Designing a minibinder against a bacterial S1 motif domain-containing protein

The site on this bacterial S1 motif domain-containing protein is a helical surface where hydrophobic side chains lie among charged ones. A binder has to cover the former without stranding the latter away from water or a partner. All structures and binding effects described here are computed predictions, not measurements.

Target: MEKIKGTVEKANARGIKLDGKWYNYSKFMEEDIPKVSEGDRVEVDISGDWIKGVKILSHRPSELVEDRESYFTEKRKRDLERQIVVTRLACLNTATEILKSHARPIKAKSLFRVAEELENWVWRGLKREIERDIEEDRIEFEGEE

Starting binder: QLSLESFFEFLKKGGYFIILKSQSAEIDDGEIEFTVTHYLERENKNGNEVTKKVTLTKTIKLD

The 63-residue binder presents a helix and three strands. Each step mutates the reference, meaning the best design so far.

Step 1 makes F8L in the helix and L20I and V36L in the strands, at positions touching target L80/E81/I84, Q83/V86 and V122 respectively. It comes out behind in the prediction. The strand positions keep their partners, but binder L8 reaches only target L80, so losing the broad ring may be the cost.

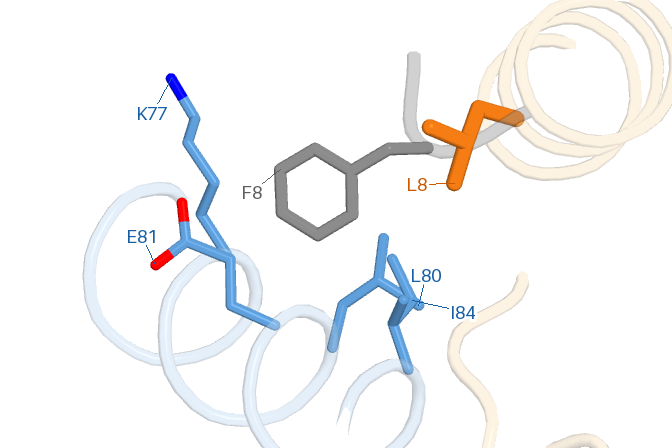
F8L beside target L80, E81 and I84, with the old side chain gray, the new one orange and target residues blue. The close-ups each come from a single predicted structure, whose polar contacts are dashed; a bond that most other predictions lack is treated as absent in the text.

Step 2 combines F8P, R42K, E43S and D63G. Binder F8 covers target L80, E81 and I84, and binder R42 pairs with target D133 and D137; the two acids make only glancing contact. The variant falls far behind. The binder shifts, and K42 keeps only the D137 salt bridge. Proline probably also strains the helix.

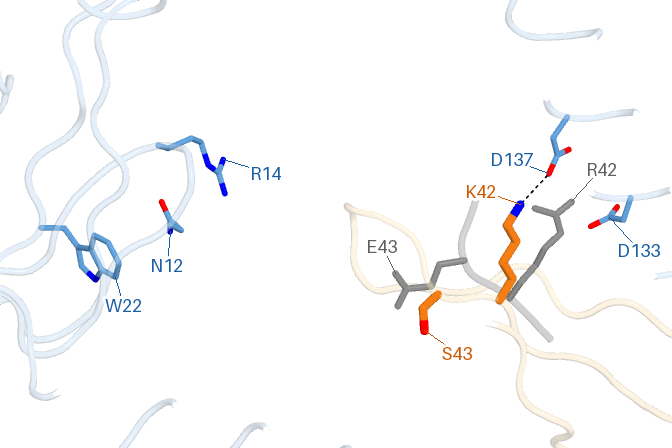
R42K and E43S near target N12, R14, D133 and D137.

Step 3 tries F7Y, E43R, N44R and K58H. Binder F7 rests on target W123, L126 and K127, and binder K58 on target L118 and W121, while the other two hardly engage. The prediction puts this far behind. Despite new salt bridges from R44, Y7 loses L126 and H58 loses L118. The tyrosine hydroxyl may suit its greasy surroundings poorly.

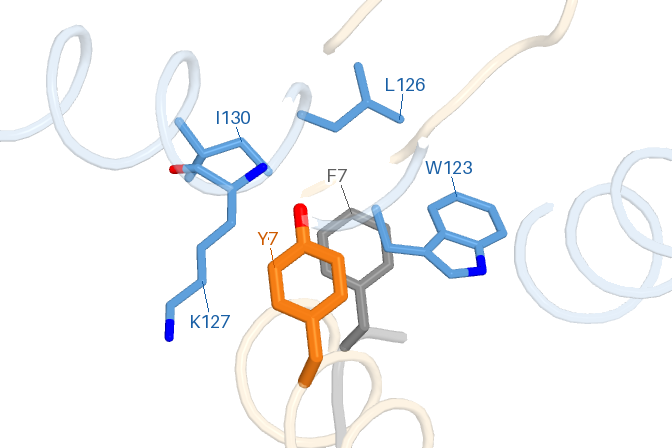
F7Y with target W123, L126, K127 and I130.

Step 4 brings Q1Y at the loosely engaged terminus, plus I18K, I32V and L56K, whose original strand residues meet target L80/W123, E97/I98 and W121/V122/G125/L126. It lands far behind. Binder K18 has no lasting contact, V32 only grazes target T94, and K56 gives up target V122 and L126. Lost hydrophobic coverage is the likely cause.

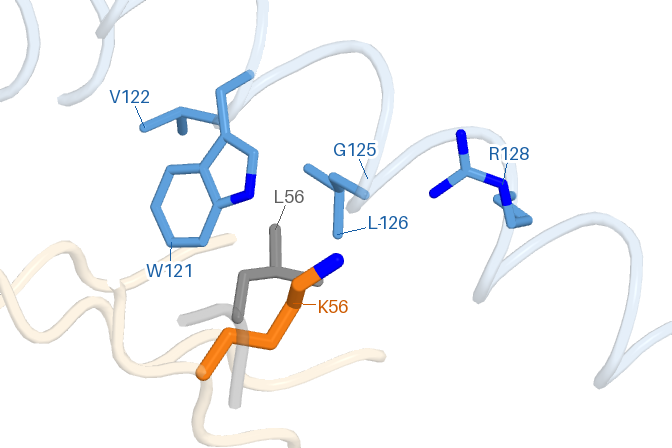
L56K with target W121, V122, G125 and L126.

Step 5 makes G15W, L40W, K52A and L56V. The binder's G15 backbone hydrogen-bonds to target R76, L40 touches target I130, K52 brushes two acids, and L56 covers the patch around target V122. This comes out far behind. The binder moves, the R76 bond disappears and V56 misses V122. Two bulky tryptophans may force the move.

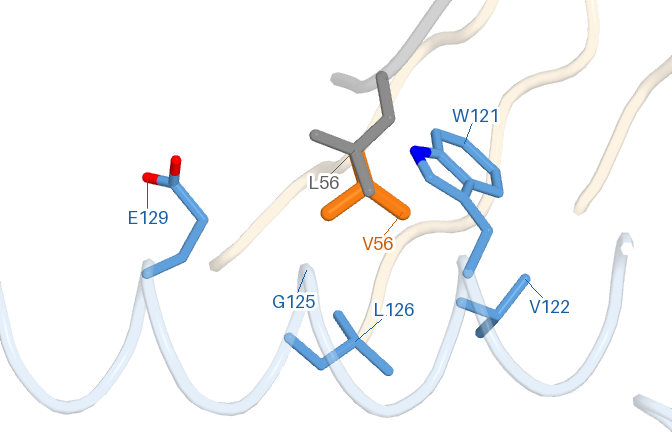
L56V near target W121, V122, G125 and L126.

Step 6 introduces S3P, I18L and I32L. Binder S3, early in the helix, has no regular partner; the isoleucines touch target L80/W123 and E97/I98. The design comes out ahead in the prediction and becomes the reference, carrying all three mutations forward. Binder P3 now meets target N120, L18 meets target Q83 and L126, and L32 meets target T94 and E97. Leucine's different branching may fit better, and a helix's first turn often accepts proline, but the credit cannot be divided.

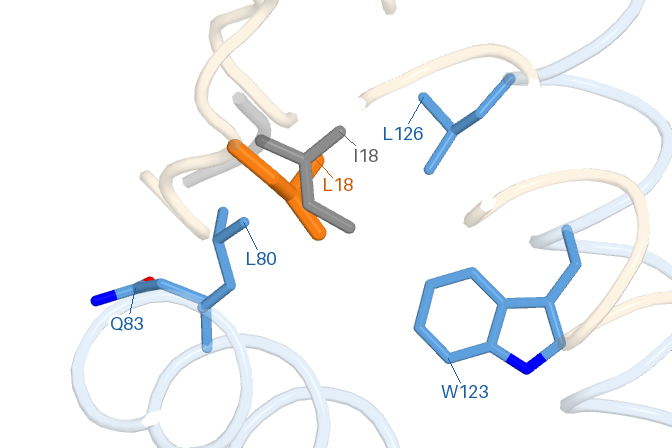
I18L among target L80, Q83, W123 and L126.

Step 7 combines L4A, G14N, L18I and K21P. Binder L4 lies against target I84 and W123, and L18 against target Q83 and L126; G14 and K21 are unengaged. It trails the new reference by a wide margin. A4 loses I84 and I18 loses L126. Although P21 gains contacts, proline lacks a backbone NH and may disturb the strand.

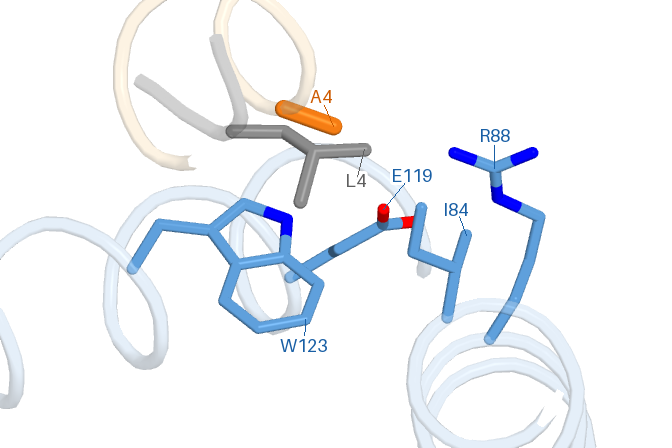
L4A beside target I84 and W123.

Step 8 makes E43W, K45E, E49S and L62F. Of these, only L62, in the binder's tail, has steady partners, target I98 and S101. The result is far behind in the prediction. F62 keeps both and adds target H102, so the contacts do not explain the drop.

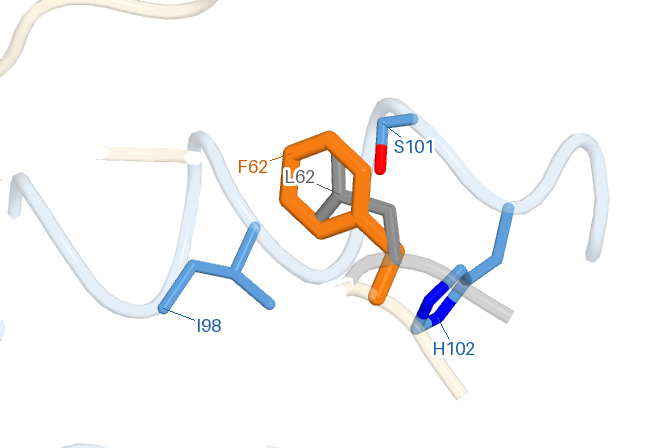
L62F with target I98, S101 and H102.

Step 9 tries L4A, A25R, H38Y and K58L, at positions touching target I84/W123, T94, T87/L126 and L118/W121. It comes out about level, and the reference stays. Binder R25 adds target N93, and Y38 adds target V122 while preserving the T87 hydrogen bond, but A4 and L58 lose I84 and L118. Gains may offset losses, and L4A alone seems unlikely to explain step 7.

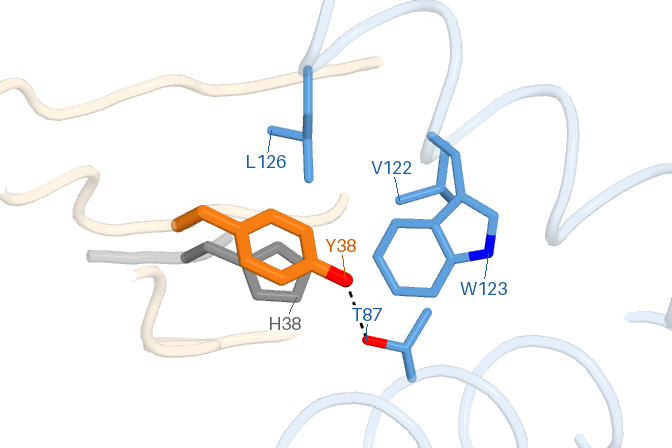
H38Y near target T87, V122 and L126.

Step 10 makes L4R, Y16N and N44D. Binder L4 sits on target I84 and W123, Y16 covers target I130 and hydrogen-bonds to D133, and N44 is free. The prediction leaves it far behind. Binder R4 pairs with target E119 but approaches the positive R88, while N16 loses the hydrogen bond and most of its packing. Both repulsion and the missing ring could contribute.

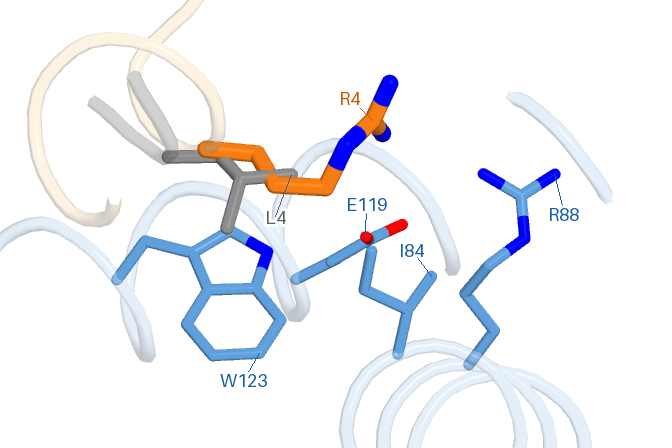
L4R among target I84, R88, E119 and W123.

Step 11 brings G15Y, L20N and R42E. Binder G15 now has no steady partner, L20 touches target V86 and bonds to Q83 through the backbone, and R42 pairs with target D133. This variant comes out behind. Y15 finds target N12, E42 switches to target R14, and N20 keeps its backbone bond but leaves V86. The new contacts apparently fail to repay the old.

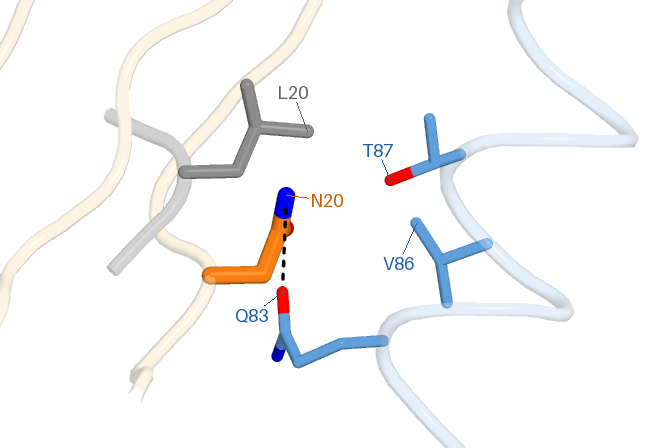
L20N with target Q83, V86 and T87.

Step 12 combines P3L, F34H and L62F, at positions touching target N120, C91/T94/L118/W121 and I98/S101. It finishes far behind. Binder L3 gains contacts, but F62 trades I98 for target H102, and H34 hydrogen-bonds to T94 while losing L118 and W121. A smaller, polar ring probably fills that pocket poorly, though L62F may share the blame.

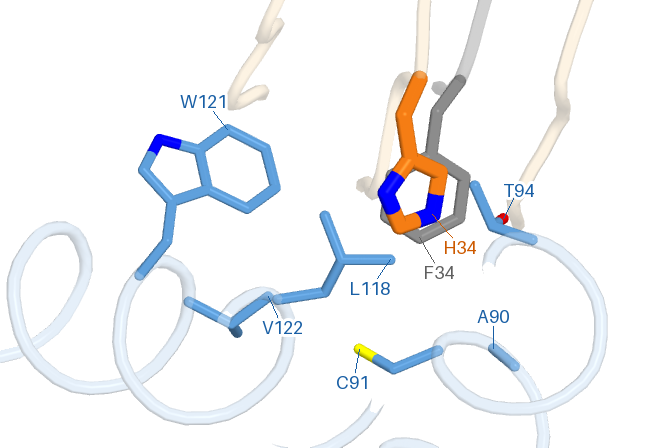
F34H among target C91, T94, L118 and W121.

Step 13 makes K13T, G15Y, L32E and D63Y. Only binder L32 is well engaged, against target T94 and E97. In the prediction this falls far behind. E32 merely skims target S101, and the other new residues find no partner. Repulsion from target E97 is a plausible reason.

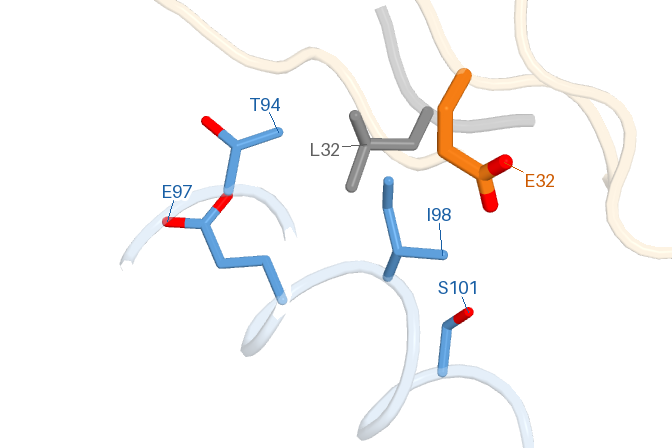
L32E near target T94, E97, I98 and S101.

Step 14 tries L4V, F17L and E43K. Binder L4 touches target I84 and W123, F17 touches target D79 and L80, and E43 is free. It is roughly a tie, so nothing carries forward. The binder shifts, with V4 keeping both partners and L17 moving to target R76. Both positions seem to tolerate smaller hydrophobic residues.

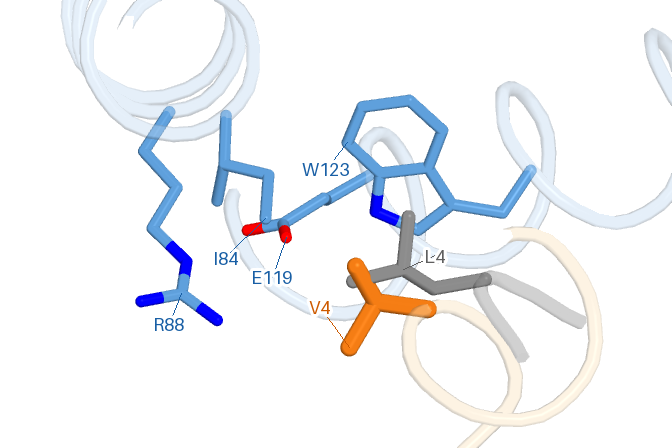
L4V beside target I84 and W123.

Step 15 puts S6E, F10L and G14Y in the helix and A25R in the first strand. Binder S6 hydrogen-bonds to target K127, F10 covers target K127, I130, E131 and I134, G14 is unengaged, and A25 touches target T94. The prediction places it ahead, making it the reference. E6 forms a salt bridge with K127, Y14 takes over I134 as the smaller L10 releases it, and R25 spans target N93 and T94. Charge pairing and redistributed packing may both help, though no mutation is isolated.

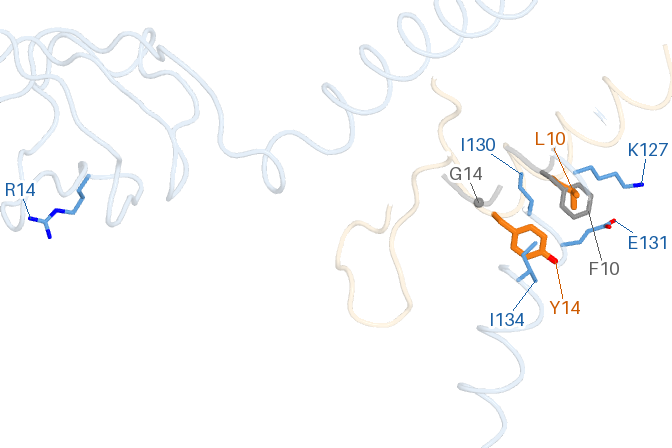
F10L and G14Y with target K127, I130, E131 and I134.

Step 16 makes E6P, L11H, L18Y and Q23R, replacing residues that contact target K127, L80/I130, Q83/L126 and A90. It comes out far behind. The binder shifts, P6 and R23 have no lasting partners, H11 only grazes L80, and Y18 loses the backbone bond to Q83. Proline deeper in the helix and polar histidine on its hydrophobic face probably unseat it.

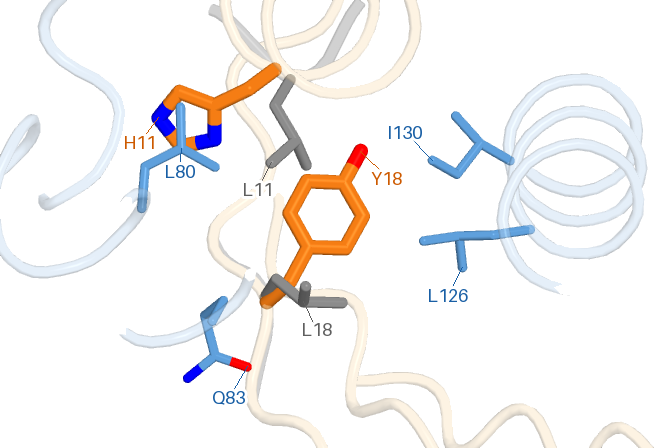
L18Y and L11H near target L80, Q83, L126 and I130, with the old binder laid onto the new pose.

The best design comes from step 15 and carries S3P, S6E, F10L, G14Y, I18L, A25R and I32L. It is far ahead of the start in the prediction, with a confidently modelled interface.

Final binder: QLPLEEFFELLKKYGYFLILKSQSREIDDGELEFTVTHYLERENKNGNEVTKKVTLTKTIKLD

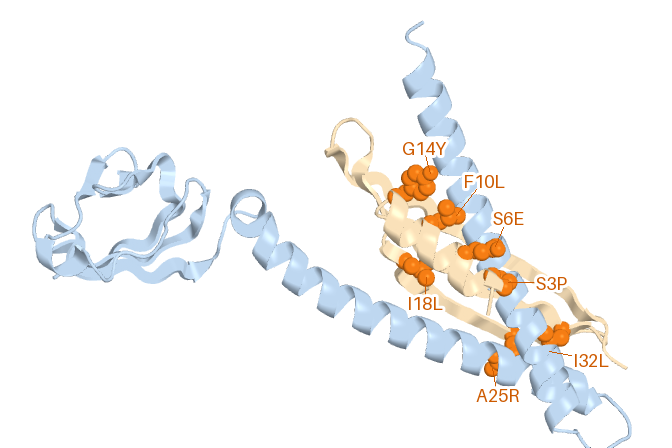
The final complex, with the target pale blue, the binder pale orange and side chains that differ from the start as orange spheres.

The predictions favor broad hydrophobic coverage, although mutations always came in groups, so each positional preference is an inference. In the binder's helix, F7, F8, L10, L11 and Y14 cover target L80 and the stretch from W123 to I134. In its strands, the favored pattern is leucine at 18, 20, 32 and 56, facing target L126, V86, T94 and V122, with phenylalanine at 34 against target C91 and W121. Around that core, binder E6 pairs with target K127, while binder Y16 and R42 engage target D133.

Binder positions 4 and 17 appear to accept smaller nonpolar residues. The predictions argue against polar or charged replacements in the core, an acid facing target E97, bulky residues at binder 15 or 62, and proline within a strand or beyond the start of the helix.